How can a small helical protein grip a surface that mixes bare glycine backbone, polar groups and scattered hydrophobic side chains? It must cover the greasy patches while offering partners to the polar atoms it takes away from water. That is the problem at this site on a histidine phosphatase family protein from Flavobacteriaceae.

Target sequence: MKTLYLVRHAKSSWEHNLPDRERPLKKRGLNDAEAMALAVSKEIATPQLFISSPANRAHTTFLFFKEAFGVADEKCRVDERLYDFGGQDVMQVIAETPAELDTLMIFGHNHAFTSIVNMLGDKYIDNLPTCGFAAIRFQQNDWDNLSDGKTIMTLFPKEIR

Starting binder, 63 residues: MSIMERLIIAIRILAMILEILHELAENSKDEKERKRYQKQYKEADRAWYKVNKRLFEVKQRSR

Folding the sequences together gives this model.
């Protein structure tokens, strides 16, 4: 049995003349990331592996979750392939996850993440909002060729504000 | 190519188009040009959601 957790990065700022990868979170994004990380950490067991997109907005969101779960750096990775808006590279990262790990949390971007929730899970969502969380469970013993998952939880910032 | 495979390809193409339109709007120095890219983004975004919903429906029927 495998469980995939997806977190879309929190609300980012457009006010700086920065490359897309470097855009920081807005104040609301920081507040949402803190609140969502705490709420999720109370609802699920600590994931065995965390992988973040290198984009500043995604990595900063991940750091709030890392803190809330109290996890060591050894359980955390940054993977360039999660800087992906289409989802193909995201699926590759998921598929390459070691089979001995049963739980994976990833931090990334739309439209990849909304697409993945709808392709892999059994519940339709119109959109995974910024800092939105989804959990999908699979009746499989490895991460290769995931299919027919059950969406066991979603949590969005507006539900906890 | 199955309908499901065609829809998956369409979703990926639309996501790439959305990324390109976003970048073009951000890098636009002319307000009229920027608004044109933002409008095109909104149209592509609507198409993406329609195709995504259709894919989910097709997936449910093939179970």

Structures and outcomes alike are computed, not measured, with each effect drawn from comparing modelled interfaces. All edits are in the binder, and each mutant is compared with its parent, the best design so far.

Which direction does affinity for the target move with p.Trp48Ser, in helix 2?

Prediction: Downward. Neither the starting binder nor the mutant can be placed reliably on the target, so contacts cannot explain this. Trading a broad indole ring for a small hydroxyl group may remove useful packing surface. Trp48 stays.

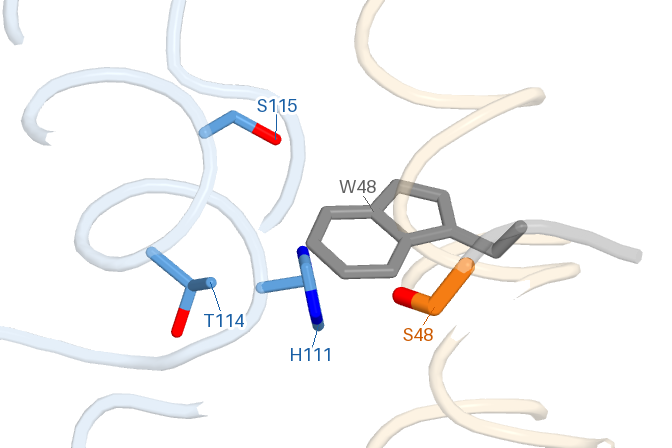
The p.Trp48Ser edit, with the old side chain gray, the new one orange, and target His111, Thr114 and Ser115 blue. Only one of the repeated predictions is pictured each time, with dashes for its possible hydrogen bonds; only those that persist from model to model count as bonds in the text.

Does p.Leu18Asn, in helix 1, disrupt association with the target?

Prediction: No, modelled association is essentially unaffected. A polar amide replaces a hydrophobic side chain of similar size, but the binding geometry is uncertain with either. Leu18 is retained.

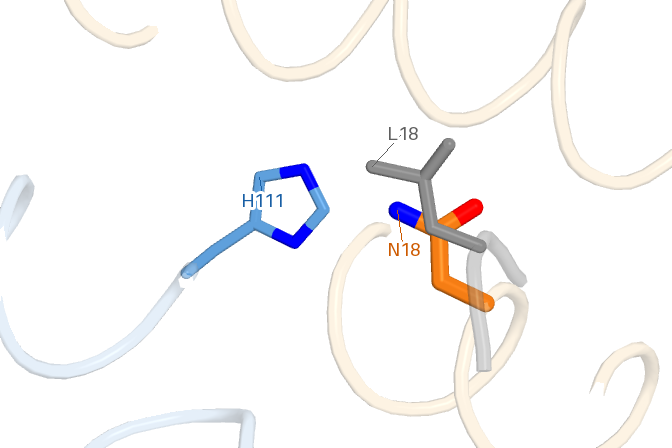
The p.Leu18Asn edit beside target His111.

Is p.Glu26Asp/p.Phe56Arg predicted to improve on the parent?

Prediction: No, it is a step backward. An acid in helix 1 shortens, and an aromatic ring in helix 2 gives way to a positive charge. Neither edit is isolated, and there are no dependable contacts to interpret.

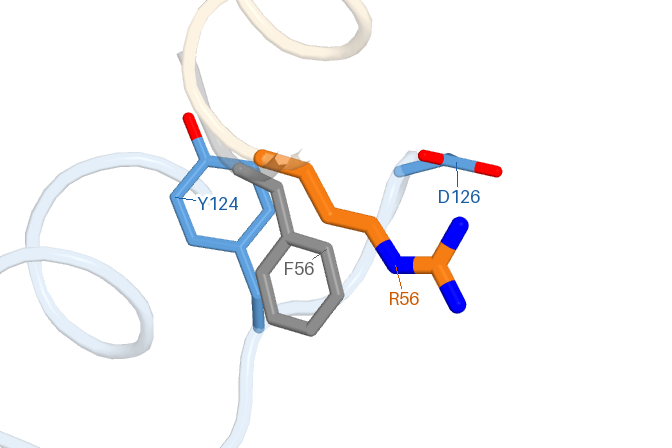
The p.Phe56Arg edit with target Tyr124 and Asp126, the parent laid onto the mutant's pose.

Which way does affinity move with p.Glu19Ala/p.His22Trp/p.Trp48Gln/p.Lys53Phe?

Prediction: Downward. Each helix loses a charge and gains an aromatic group, and the binder still finds no definite position. Losing Trp48 was unfavorable before and may contribute again, though the other edits could matter too.

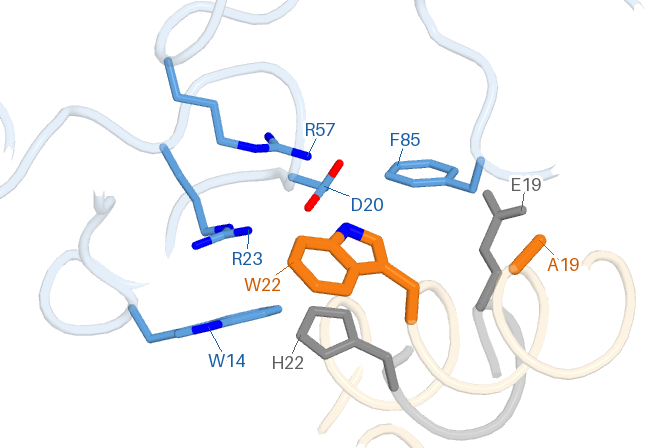
The p.His22Trp and p.Glu19Ala edits with target Trp14, Asp20, Arg23, Arg57 and Phe85.

Does p.Ala15Met/p.Asn52His disrupt association?

Prediction: Yes, computed association weakens. Both side chains grow, one on each helix. Crowding is conceivable, but the complex is too uncertain to show it.

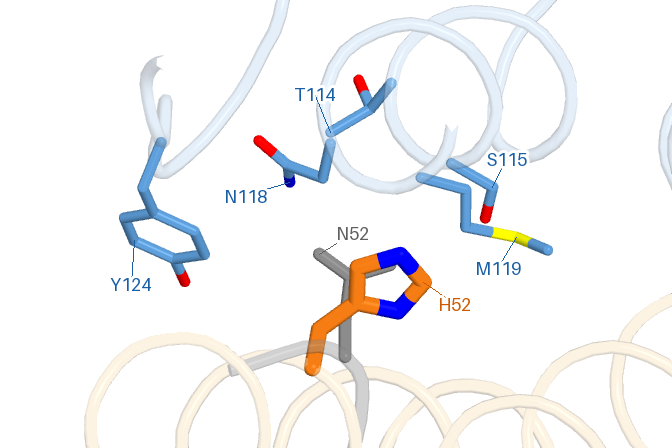
The p.Asn52His edit among target Thr114, Ser115, Asn118, Met119 and Tyr124.

Is p.Ala15Lys/p.Leu18Met/p.His22Glu/p.Tyr49Gly expected to be an improvement?

Prediction: No, it falls behind. Helix 1 acquires charged groups, while helix 2 receives glycine, which generally destabilizes helices. Without a trustworthy placement the cause stays open, and the starting binder remains the parent.

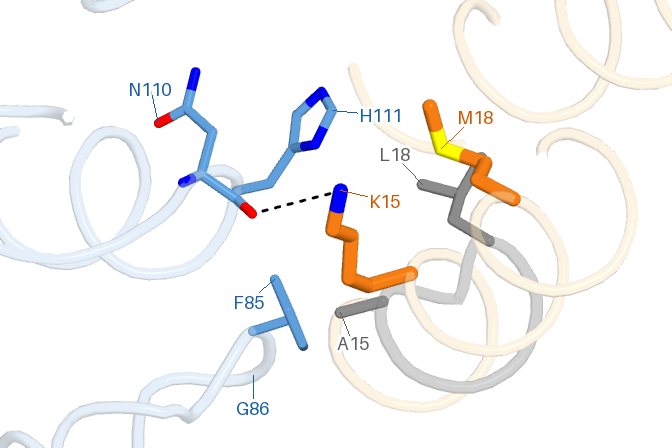
The p.Ala15Lys and p.Leu18Met edits with target Phe85, Gly86, Asn110 and His111.

Where does affinity go with p.Arg12Tyr, in helix 1?

Prediction: Upward. The binder now takes a well-defined position, with its Tyr12 lying against target Gly86, Gly87, Gln88 and Met119. Glycines leave the backbone exposed, and a flat ring plausibly covers that surface and the nearby methionine better than a flexible, charged arginine does. This mutant becomes the parent.

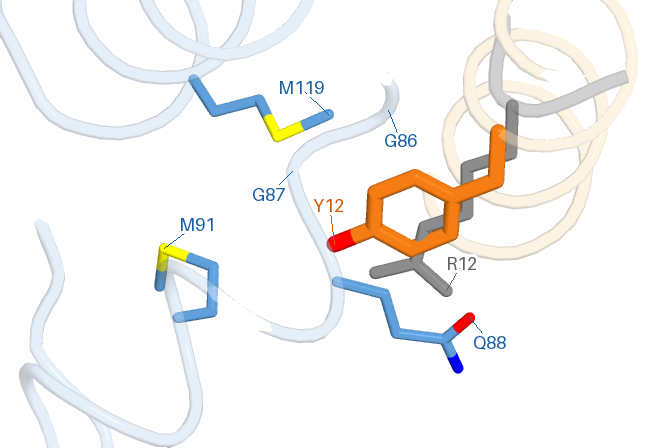
The p.Arg12Tyr edit with target Gly86, Gly87, Gln88, Met91 and Met119.

Does p.Phe56Tyr, in helix 2, disrupt association?

Prediction: Yes, modelled association is disrupted. The parent's Phe56 rests against target Asn118, Asp122, Lys123 and Tyr124, whereas the mutant has no reliable placement. Tyrosine adds only a hydroxyl, which suggests that the ring's tip lacks either room or a partner for a polar group.

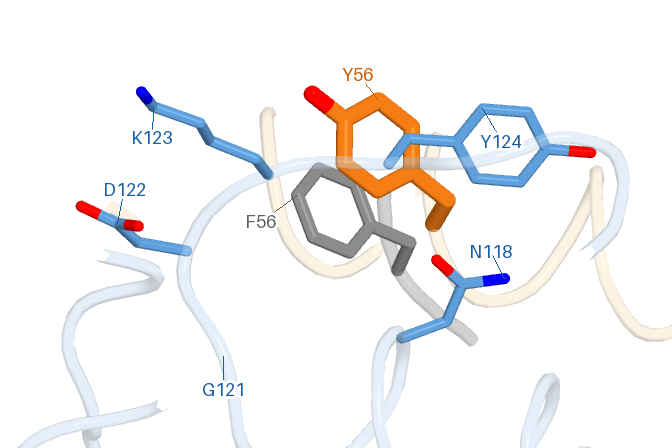
The p.Phe56Tyr edit with target Asn118 and the Gly121 to Tyr124 loop.

Is p.Ile11Pro/p.Leu18Gln/p.Trp48Tyr/p.Phe56Trp predicted to outdo the parent?

Prediction: No, it is a large step backward. In the parent, Ile11 contacts target Met119 and Leu18 contacts target His111. Binder Trp48 covers target His111, Thr114 and Ser115, hydrogen bonding to the serine. The mutant alters all of these, enlarges the ring at 56 and loses its defined position. Proline may also distort helix 1, but the blame cannot be apportioned.

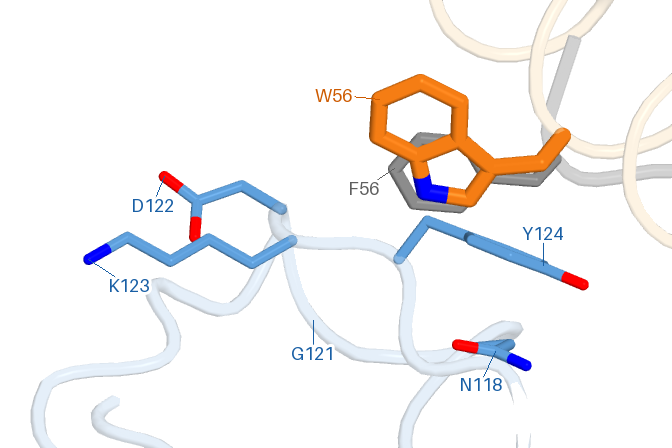
The p.Phe56Trp edit with target Asn118 and the Gly121 to Tyr124 loop.

Which direction does affinity move with p.Tyr12Leu/p.Trp48Ser/p.Tyr49Lys/p.Phe56Arg?

Prediction: Sharply downward. Every edit removes an aromatic side chain from the interface, including binder Tyr49, which touches and hydrogen bonds to target Asp126. No clear binding arrangement survives. The combined loss of flat packing surface across both helices is a likely cause.

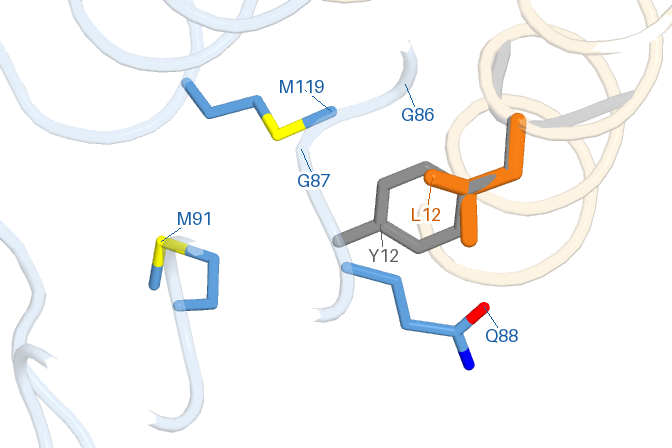
The p.Tyr12Leu edit with target Gly86, Gly87, Gln88, Met91 and Met119, the mutant laid onto the parent's pose.

Does p.Leu18Phe/p.Asp45Thr disrupt association?

Prediction: Yes, association is expected to weaken. The parent meets target His111 from both helices, through packing by Leu18 and a hydrogen bond from Asp45. Phenylalanine may crowd the histidine, or threonine may fail to replace the carboxylate. The mutant's position is too uncertain to decide.

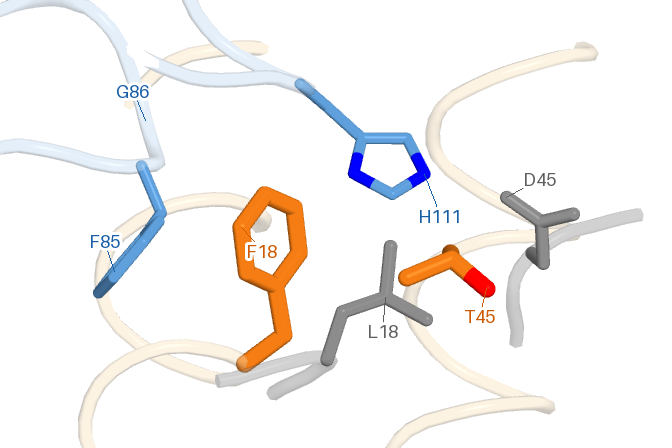
The p.Leu18Phe and p.Asp45Thr edits with target Phe85, Gly86 and His111.

Is p.Tyr12Val/p.Ala15Ile, in helix 1, a predicted improvement?

Prediction: No, it is a step backward. The parent's Tyr12 and Ala15 both lie against target Gly86, and the mutant no longer docks convincingly. Valine probably cannot span the surface that tyrosine covers, while isoleucine may be too bulky for so close an approach.

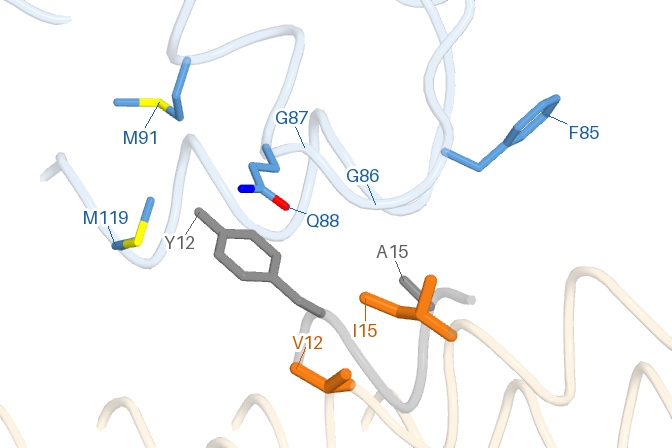
The p.Tyr12Val and p.Ala15Ile edits with target Phe85 to Gln88, Met91 and Met119.

Which way does affinity move with p.Asn52His alone?

Prediction: Downward. Binder Asn52, in helix 2, sits against target Asn118, and with histidine the placement becomes uncertain. The ring may be too large here, which would also fit the earlier mutant containing this edit. The parent still carries only p.Arg12Tyr.

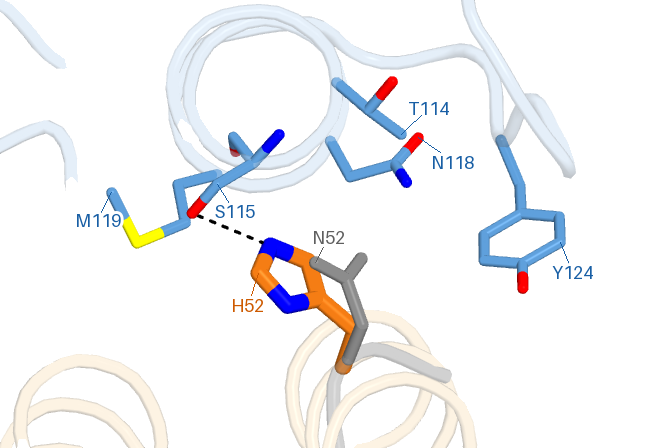
The p.Asn52His edit with target Thr114, Ser115, Asn118, Met119 and Tyr124.

Does p.Tyr49His, in helix 2, disrupt association?

Prediction: No, modelled association is strongly promoted. Tyrosine leans on target Asp126 and hydrogen bonds to it, whereas histidine bonds to that residue's backbone. A shorter side chain reaching a less mobile partner may let the helix seat better, although this modest contact change does not fully explain so large a gain. His49 is carried forward.

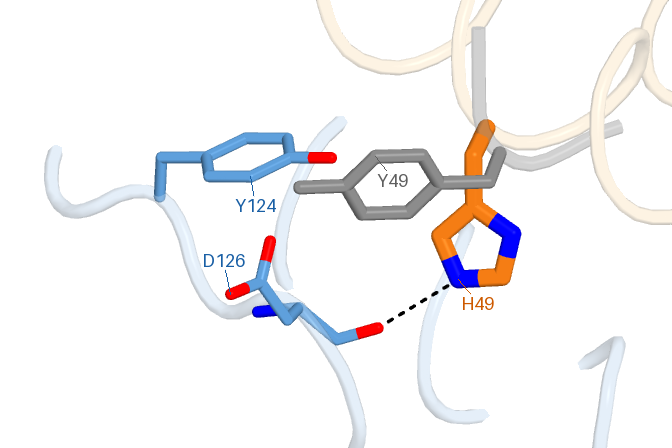
The p.Tyr49His edit beside target Tyr124 and Asp126.

Is p.Tyr41Asn/p.Phe56Met, in helix 2, expected to improve on this parent?

Prediction: No, it loses ground. Binder Tyr41 grazes target His111, while Asn41 makes no lasting contact. Met56 keeps the phenylalanine's contacts with target Asp122, Lys123 and Tyr124 and adds Asn118, and binder Trp48 gains a hydrogen bond to target Ser115. These contacts do not readily explain the decline, though either lost ring may have fitted better than its replacement.

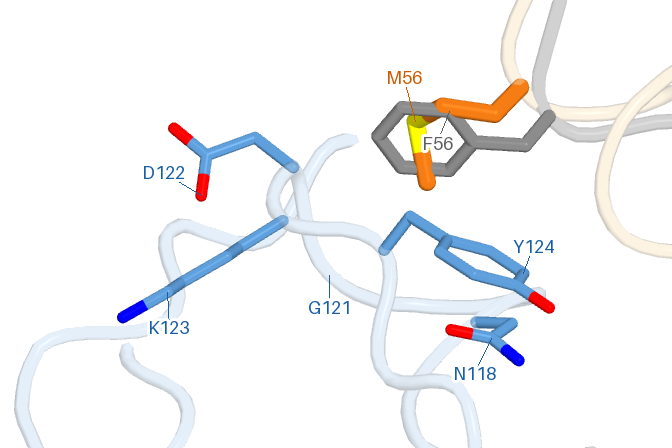
The p.Phe56Met edit with target Asn118 and the Gly121 to Tyr124 loop.

Where does affinity go with p.Glu26Leu/p.Leu55His?

Prediction: Upward. Both positions keep their partners: 26, in helix 1, meets target Trp14, and 55, in helix 2, meets target Met119. Leucine may suit an indole neighbor better than glutamate does, but neither edit is tested alone. Binder Trp48 gains its hydrogen bond to target Ser115, as it also did in the previous, weaker-scoring mutant. Both edits are kept.

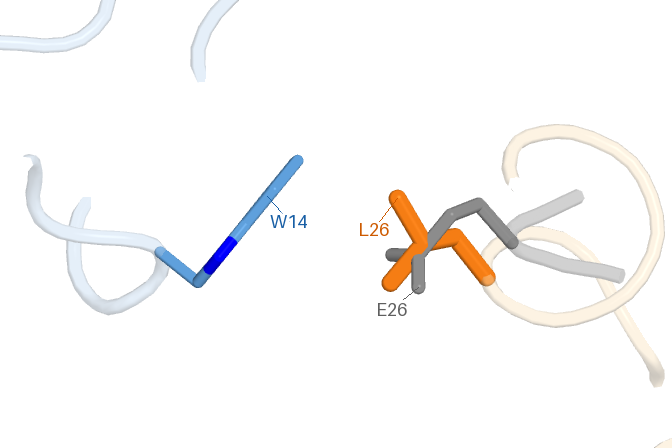
The p.Glu26Leu edit beside target Trp14.

Does p.Tyr41Trp/p.Asn52Asp/p.Arg54Gln/p.Arg61Ala, all in helix 2, disrupt association?

Prediction: No, computed association is promoted. Trp41 packs against target His111, which tyrosine only brushes. Asp52 hydrogen bonds to target Asn118, replacing asparagine's glancing contacts with target Ser115, Asn118 and Tyr124. Positions 54 and 61 lose positive charge but have no persistent target contact before or after.

Elsewhere, binder Leu26 leaves target Trp14, and binder Trp48 loses its bond to target Ser115. The larger ring and the compact carboxylate may outweigh those losses, but the credit belongs to the set, and all four edits enter the parent.

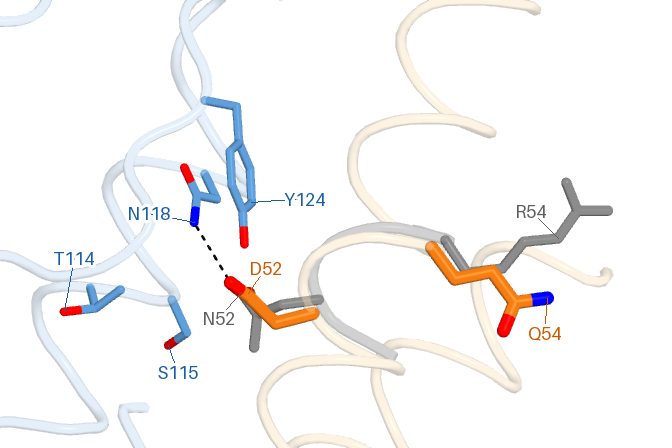
The p.Asn52Asp and p.Arg54Gln edits with target Thr114, Ser115, Asn118 and Tyr124.

Is p.Asp52Ser/p.Arg63Lys predicted to be an improvement?

Prediction: No, it is a step backward. Ser52 gives up the hydrogen bond to target Asn118 and only skims target Tyr124. At the binder's tail, Lys63 still touches target Asp148 but lacks arginine's salt bridge and backbone hydrogen bond to it. Binder Phe56 also loses contact with target Asn118.

Binder Ala15, Leu26 and Trp48 regain interactions with target Gly86, Trp14 and Ser115, respectively, yet these apparently fail to compensate. The polar links seem more valuable, though the two edits cannot be separated.

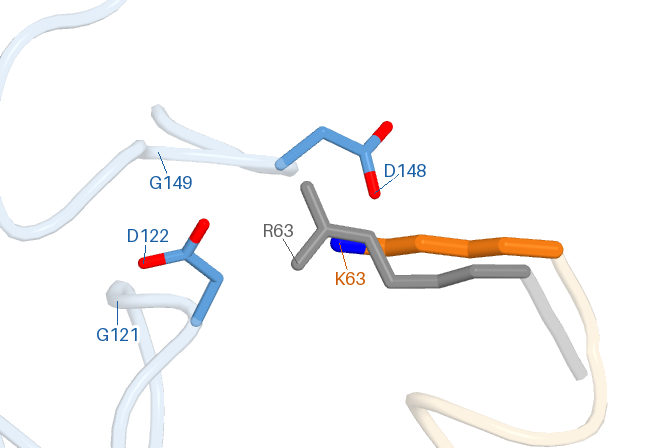
The p.Arg63Lys edit with target Gly121, Asp122, Asp148 and Gly149.

Which direction does affinity move with p.Arg36Glu, in helix 2?

Prediction: Nowhere; it stays about the same. Neither side chain makes sustained contact with the target, which probably explains why even a charge reversal matters so little. The parent keeps Arg36.

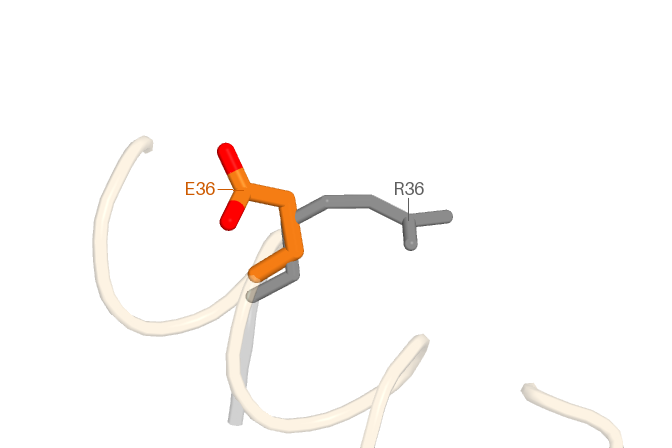
The p.Arg36Glu edit, with no target residue near enough to draw.

The best design carries p.Arg12Tyr/p.Glu26Leu/p.Tyr41Trp/p.Tyr49His/p.Asn52Asp/p.Arg54Gln/p.Leu55His/p.Arg61Ala. It is predicted to bind far better than the starting binder, through a confidently modelled interface.

Final sequence: MSIMERLIIAIYILAMILEILHELALNSKDEKERKRYQKQWKEADRAWHKVDKQHFEVKQASR

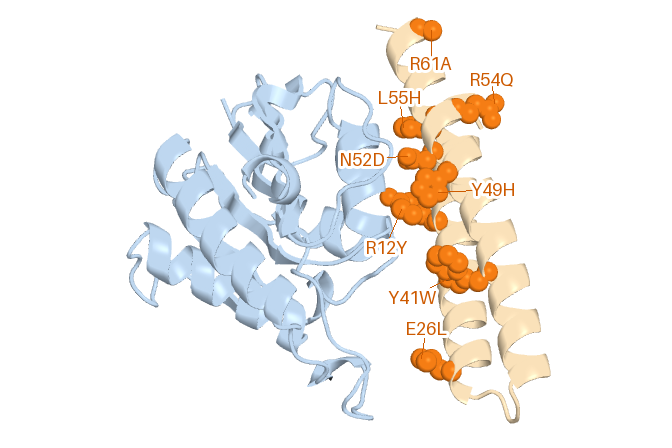
The whole final complex, with the target pale blue, the binder pale orange and side chains that differ from the start as orange spheres.

What, then, does this target want? The predictions favor aromatic packing supported by well-placed hydrogen bonds. The clearest evidence, from single edits, is for binder Tyr12 over the target's glycine loop and Met119, Trp48 across target His111, Thr114 and Ser115, His49 at the backbone of target Asp126, and Phe56 against target Asn118 and Asp122 to Tyr124.

Grouped edits give less direct support to a large ring at 41 for target His111, a compact acid at 52 for target Asn118, and arginine at 63 for target Asp148. In the final model, binder Ile8, Ile11, His55 and Lys59 also surround target Met119, with the lysine bonding to nearby target backbone. Binder Leu18 and Asp45 hold target His111, while binder Glu19 and His22 meet target Phe85 and Trp14, respectively.

The predictions disfavor stripping out the interface's aromatic groups, adding a hydroxyl to the ring at 56, or placing histidine at 52. Bulk at 15 and proline or glycine within the helices also look best avoided, although those changes appear only alongside other edits.